User: How does a small helical binder hold on to a site where greasy side chains lie among charged ones, covering the former without stranding the latter? The target is MazF, the RNA-cleaving toxin of a Bacillaceae toxin-antitoxin module.

Target: MELDTIQCERLRLKKVGKKEKLDEWHPKKIALANEWIENEQTQMKRPIIRGAIFTCELGENIGTEQNGERPVLVISNDWINRTSGSVKIAPLSTKLKTKTITDRKGKTKVVPRLKTHYFLQKEVYPFLAQTSAVKVEELTTVNKVRLKQHIGNINDDDLNKIMNRVKWVFDL

Starting minibinder, 73 residues: NDDDDDYDDDEFGASIERQYANKQRTMEKFLELLAEYLANGGRFPSPLAQLKFELAFGLALDFIAFLAELANQ

Predicted starting complex, target first:
């Protein structure tokens, strides 16, 4: 089999798999959209606060965009959270990108490879299934209806450090 | 001498003076963005400009809360 034929078949299989995921998502997306339409006033009253971690339904999206249900951290301030149908969130990932650094005393430390990542340790936050990275550079806006289960809150110290990364990412 | 201290988990206890200076800088940035918004006729020139303003507003609220906390000490 020629190399071009192998690559064409590989792409075809990827397209089939993606179509299957999109077909599965489409009726769920309709239901989610209807949930907002039917429950807007209730959704607006939900106690969504900065520093809360929710499960979030991102759906099936395109290319390098995030997919599926995953934990997210609410970044928007509480005035926005009370008055808007949409909030700003940063996603969590269990795929930790690390580097090792050495201090002046010769001791080594494992830290995030990217300065826009912040690690939330499972030992500090047992509601997390695994130690997770908050990916501040992937901050995005979602409608409240995408936020499903409130699974916990982070402490003020960690939130402050995460907000410092927000300042850096957005030149604030 | 730019530094990647944001990745460093070693902590100094931040003094009240340093906390105040950091939060004061965030208020100054918000006021700059507010002035730009008003000079632009109360409109944002891009979705990014609006996002930056909204984030800066939240950071400015943190400064106000910090000042209120200091007044109670």
């Amino acid at each position: 089999m020629e190399l071009d034929t192998i690559q064409c078949e590989r792409l075809r299989l990827k397209k089939v798999g993606k179509k299957e995921k999109l077909d599965e998502w489409h009726p769920k997306k309709i239901a989610l959209a209807n949930e907002w339409i039917e429950n807007e006033q209730t959704q607006m009253k939900r106690p969504i606060i900065r520093g809360a971690i929710f499960t979030c339904e991102l759906g099936e999206n395109i290319g390098t965009e995030q997919n599926g249900e995953r934990p997210v951290l609410v970044i928007s301030n509480d005035w926005i959270n009370r008055t808007s149908g949409s909030v700003k969130i940063a996603p969590l990932s269990t795929k930790l990108k690390t580097k090792t650094i050495t201090d002046r005393k010769g001791k080594t430390k494992v830290v995030p490879r990217l300065k826009t990542h912040y690690f939330l340790q499972k030992e500090v936050y047992p509601f997390l299934a695994q130690t997770s990275a908050v990916k501040v550079e992937e901050l995005t806006t979602v409608n409240k209806v995408r936020l499903k289960q409130h699974i916990g809150n982070i402490n003020d110290d960690d939130l402050n450090k995460i907000m410092n990364r927000v300042k850096w990412v957005f030149d604030l | 001498n730019d530094d990647d201290d944001d990745y460093d988990d070693d902590e100094f206890g931040a003094s009240i003076e340093r906390q105040y200076a950091n939060k004061q800088r965030t208020m100054e940035k918000f006021l700059e963005l507010l002035a730009e918004y008003l000079a632009n006729g109360g409109r944002f020139p891009s979705p990014l400009a609006q996002l930056k303003f909204e984030l800066a507003f939240g950071l400015a609220l943190d400064f106000i809360a910090f000042l209120a906390e200091l007044a109670n000490q």

Reply: Burying nonpolar surface pays, while burying an unpaired charge costs, so both shape and polarity count. All structures and outcomes here are computed predictions, not measurements. At the start, the binder's third helix lays L48, L51, K52 and L55 against target F170, while binder E54 and D62 form salt bridges with target K88 and R50, respectively. Each variant is made from, and compared with, the best design so far, the incumbent.

User: What is your verdict on D8Q with A56Y: a help, a hindrance, or neither?

Reply: A large predicted hindrance. In the incumbent, binder D8 in helix 1 grazes target K109, and binder A56 in helix 3 grazes target L172. The variant cannot be placed reliably. Tyrosine may be too bulky for alanine's space, but either mutation could be responsible.

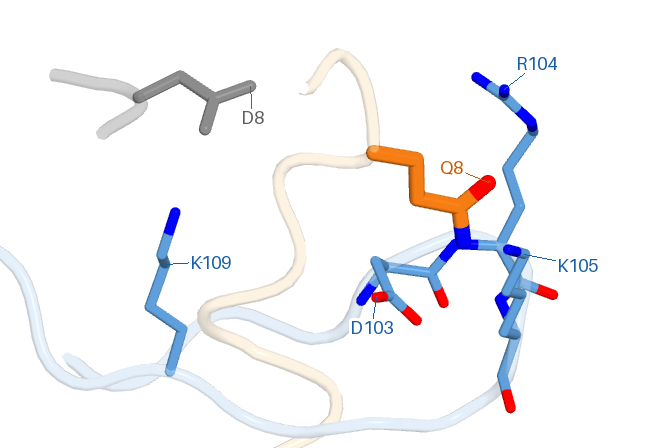
D8Q overlaid on the earlier pose near target D103, R104, K105 and K109, with the old side chain gray, the new one orange and target residues blue. The close-ups each come from a single predicted structure, whose polar contacts are dashed; the description keeps to bonds found in a majority of the models.

User: Quick check on S15D: gain, loss, or wash?

Reply: A predicted wash. Neither side chain at this loop position keeps hold of the target. Binder F12 picks up target N164, but the incumbent stays.

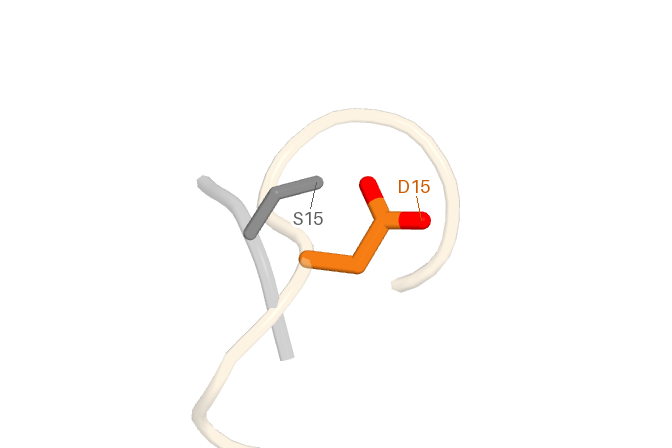
S15D, with no target residue close enough to draw.

User: What happens to binding if we go with D62W?

Reply: It is predicted to get much weaker. Binder D62 in helix 3 pairs with target R50, and the variant has no convincing binding arrangement. Replacing that carboxylate with a large neutral ring plausibly leaves the arginine unpartnered and crowded.

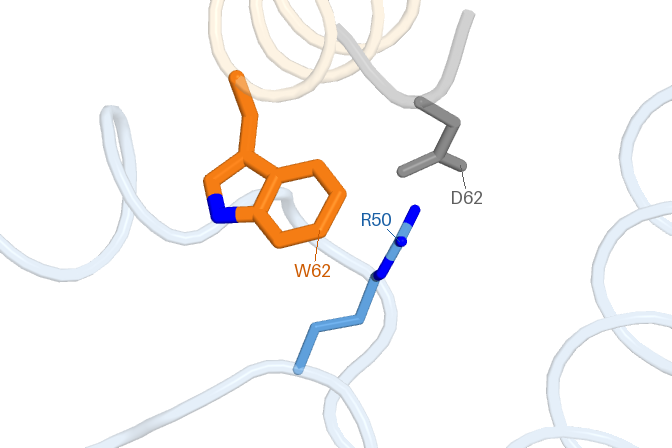
D62W overlaid on the earlier pose, beside target R50.

User: Is E11M a help, a hindrance, or neither?

Reply: Neither, really, by prediction. This helix 1 position has no lasting contact as glutamate or methionine, so the added greasiness apparently finds nothing to cover.

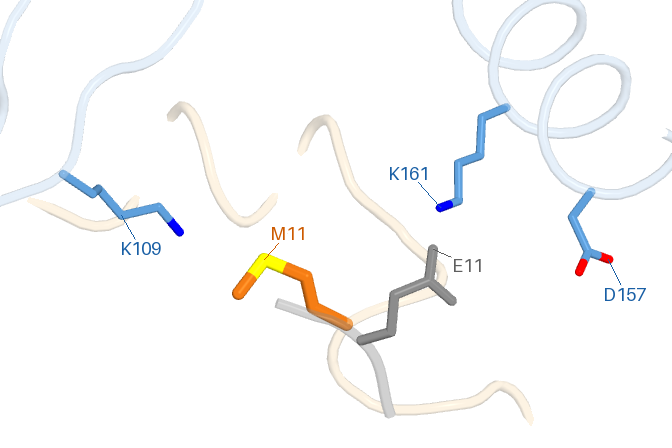
E11M with target K109, D157 and K161.

User: Y7K with F57Y: gain, loss, or wash?

Reply: A computed wash, though the binder shifts. In helix 1, Y7 rests on target K115, whereas K7 has no stable partner. In helix 3, the ring at 57 moves from target W79 to N77. Binder D10 gains target K161, and binder E54 gains a backbone hydrogen bond to target N77. These exchanges may cancel, and neither mutation is kept.

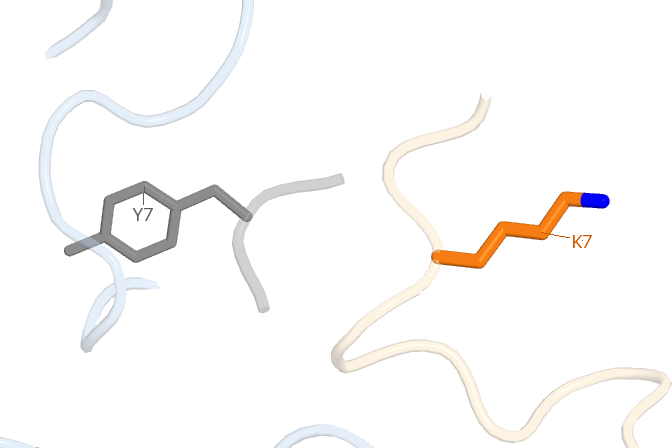
Y7K with the old binder overlaid on the new pose and no target residue in drawing range.

User: What happens to binding with F12A and L48Y?

Reply: It is predicted to improve, and this variant becomes the incumbent. Position 12 in helix 1 has no persistent contact either way, while position 48 in helix 3 stays against target F170. Binder L55 gains target L139, and binder A56 settles onto target L172. An aromatic neighbor may suit F170 better than leucine does, but the two mutations' effects cannot be separated.

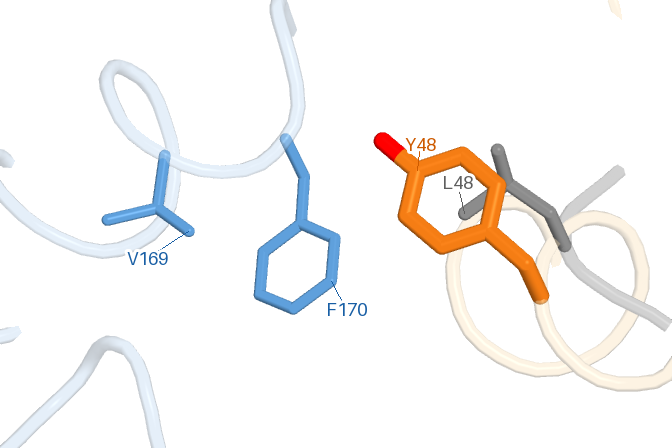
L48Y with target V169 and F170.

User: Your verdict on D3F, K29R and L55Y together: help, hindrance, or neither?

Reply: A severe predicted hindrance, with no dependable placement. Beforehand, loop residue D3 is unengaged, K29 in helix 2 touches target L172, and L55 in helix 3 nestles among target L139, V166 and F170. A larger, hydroxyl-bearing ring may fit that nonpolar space poorly, though the other mutations could contribute.

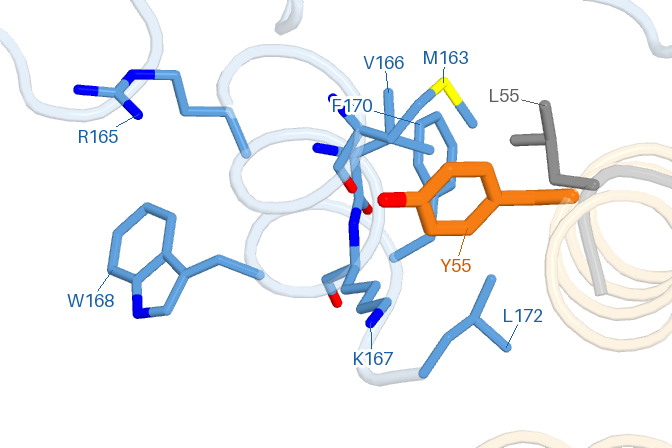
L55Y overlaid on the earlier pose, with target residues including V166, F170 and L172.

User: Quick check on Y7Q, E11Q and G58Y: gain, loss, or wash?

Reply: A heavy predicted loss. The incumbent's Y7 and E11 in helix 1 hold nothing steadily, while its G58 in helix 3 just brushes target R50 and N77. How the variant would sit is uncertain. Glycine may allow a close approach that tyrosine blocks, but that mutation is not tested alone.

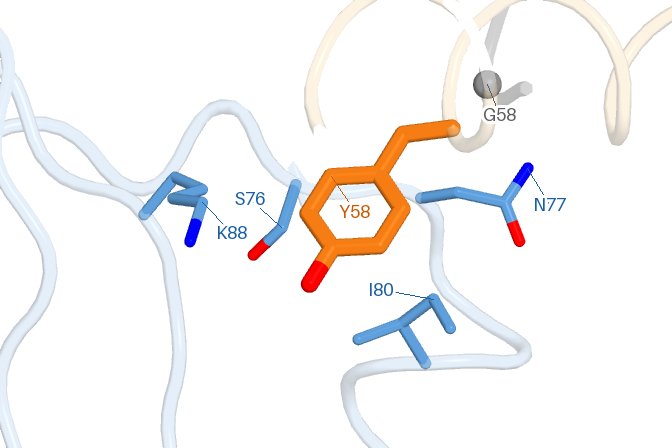
G58Y with target S76, N77, I80 and K88.

User: What happens to binding if we go with Y48F?

Reply: Predicted binding improves, making this the incumbent. The ring still meets target F170, and shedding the hydroxyl may suit that nonpolar neighbor. Binder L55 gains target K88 and binder L61 gains target W79 and I80, while binder E54 lets go of I80. Some benefit may therefore come from how the whole helix sits.

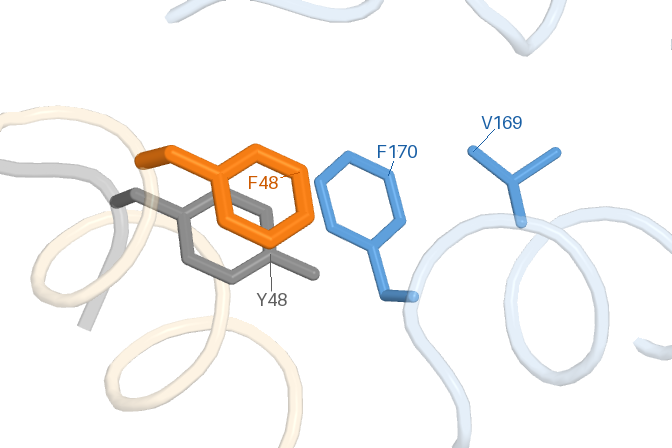
Y48F with target V169 and F170.

User: Would D9I help, hinder, or neither?

Reply: It is expected to hinder greatly. Binder D9 in helix 1 has no regular partner, whereas I9 lies against target N164, R165 and W168, with a backbone hydrogen bond to N164. But the binder shifts: its E54 regains target I80, while its K52, L55 and L61 lose their packing against target F170, K88 and I80, respectively. The new foothold seems to come at helix 3's expense.

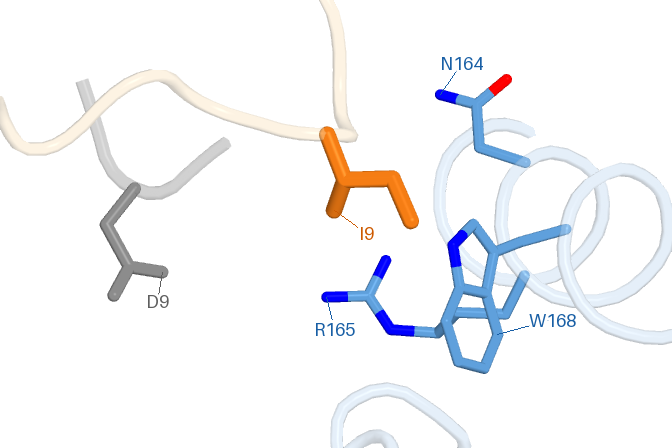
D9I with target N164, R165 and W168, the old binder overlaid on the new pose.

User: K52Y plus A56S: gain, loss, or wash?

Reply: A large computed loss, leaving no trustworthy docked arrangement. In the incumbent's helix 3, K52 lies along target F170 and L172 and hydrogen-bonds to F170's backbone, while binder A56 touches L172. Tyrosine probably cannot mimic lysine's flexible stem and donor tip, and serine brings polarity beside a leucine. Either or both could matter.

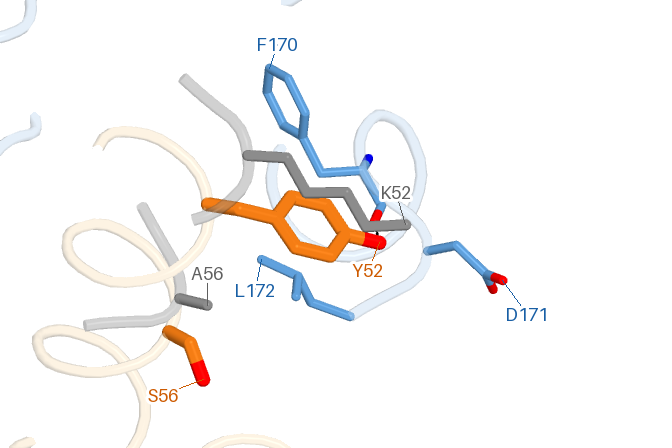
K52Y and A56S with target F170, D171 and L172.

User: What happens to binding with D4E, D9Y and G58Q?

Reply: It is predicted to get weaker. Loop position 4 stays unengaged. Binder Y9 makes new hydrogen bonds to target N160 and N164. Where binder G58 only skims target N77 and I80, Q58 presses against both and S76, bonding to N77's backbone. However, binder D10 now approaches the like-charged target D157, and binder L55 loses target K88. Those costs may outweigh the added bonds.

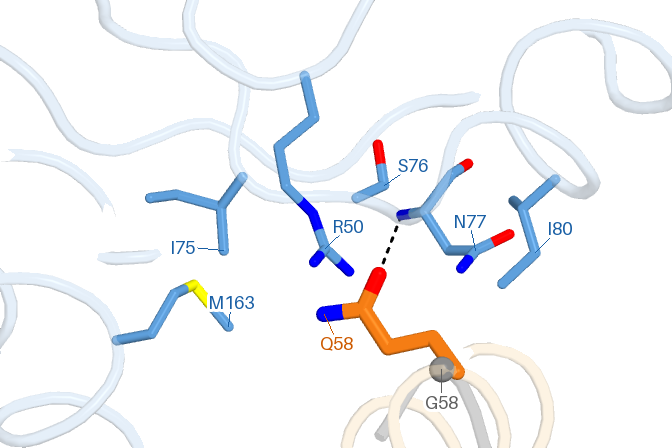
G58Q with target R50, I75, S76, N77, I80 and M163.

User: Your verdict on D10N: a help, a hindrance, or neither?

Reply: Neither, as modelled. This helix 1 position makes no sustained contact with or without its charge, and the incumbent stands.

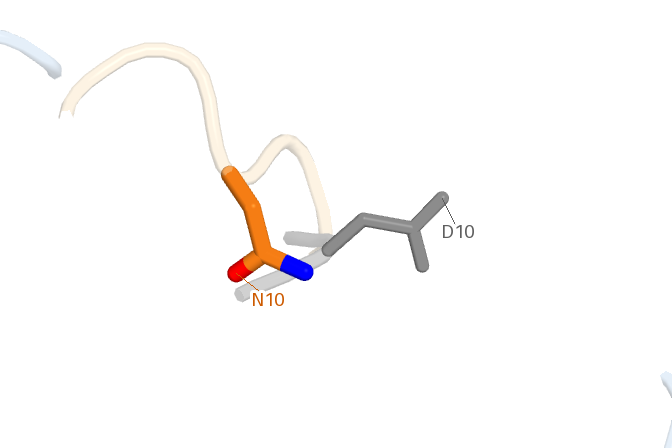
D10N with the old binder overlaid on the new pose and no target residue near enough to show.

User: Quick check on D4E alone: gain, loss, or wash?

Reply: A predicted wash, so it is not kept. The longer side chain reaches from the loop to target I101, where aspartate has no firm contact. This suggests that the earlier loss involving D4E owes more to D9Y or G58Q.

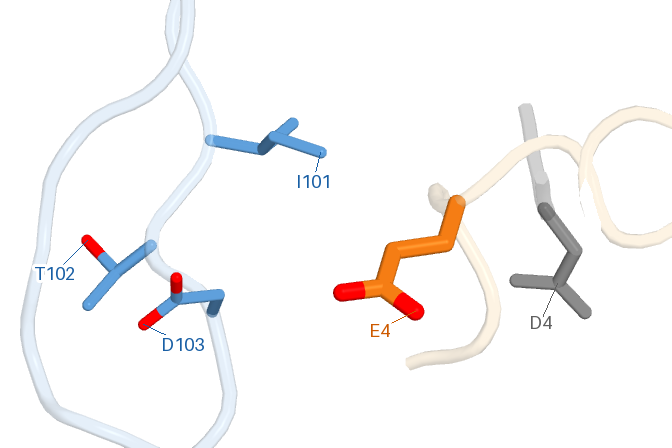
D4E with target I101, T102 and D103, the old binder overlaid on the new pose.

User: What happens to binding if we go with D10N, F48Y and L59F?

Reply: It improves in the prediction, and all three mutations enter the incumbent. Binder N10 remains unengaged, and Y48 keeps target F170. In helix 3, F59 retains leucine's contacts with target K167 and L172 and adds M163 and V166. Binder T26 also meets target L172 and hydrogen-bonds to its backbone. Since D10N alone is neutral and F48Y reverses a gain, fuller nonpolar packing by F59 is a plausible explanation, though no variant isolates it.

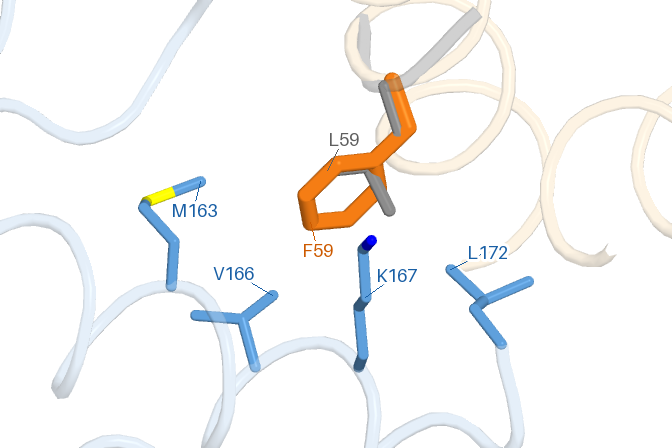
L59F with target M163, V166, K167 and L172.

User: Which design comes out best overall?

Reply: That variant, predicted to bind far better than the start. Its net mutations are D10N, F12A, L48Y and L59F.

Final sequence: NDDDDDYDDNEAGASIERQYANKQRTMEKFLELLAEYLANGGRFPSPYAQLKFELAFGFALDFIAFLAELANQ

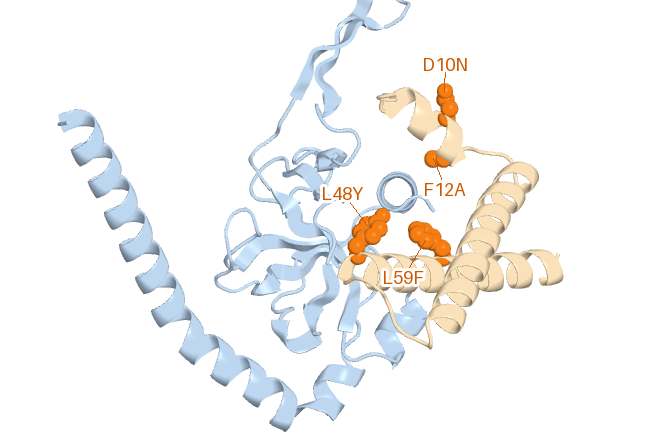
The final complex, with the target pale blue, the binder pale orange and side chains that differ from the start as orange spheres.

User: So what does this target want from a binder?

Reply: The predictions favor a nonpolar helix face edged with matching charges. Binder L51, L55 and F59 cover the patch formed by target L139, M163, V166, F170 and L172, while binder F57 and L61 cover target W79 and I80. Binder position 48 suits an aromatic ring, with phenylalanine ahead of tyrosine in the direct comparison. Around that face, binder acids E54 and D62 pair with target K88 and R50, and binder T26, K29 and K52 grip the target's tail, F170 to L172, through packing and polar bonds.

They also favor keeping the acid at binder position 62 and avoiding isoleucine at 9, where new contacts accompany a displaced binder. Less certainly, because those mutations come in groups, they favor keeping binder K52 and L55 and avoiding bulk at A56 and G58. Extra contacts appear worthwhile only when helix 3 stays well seated.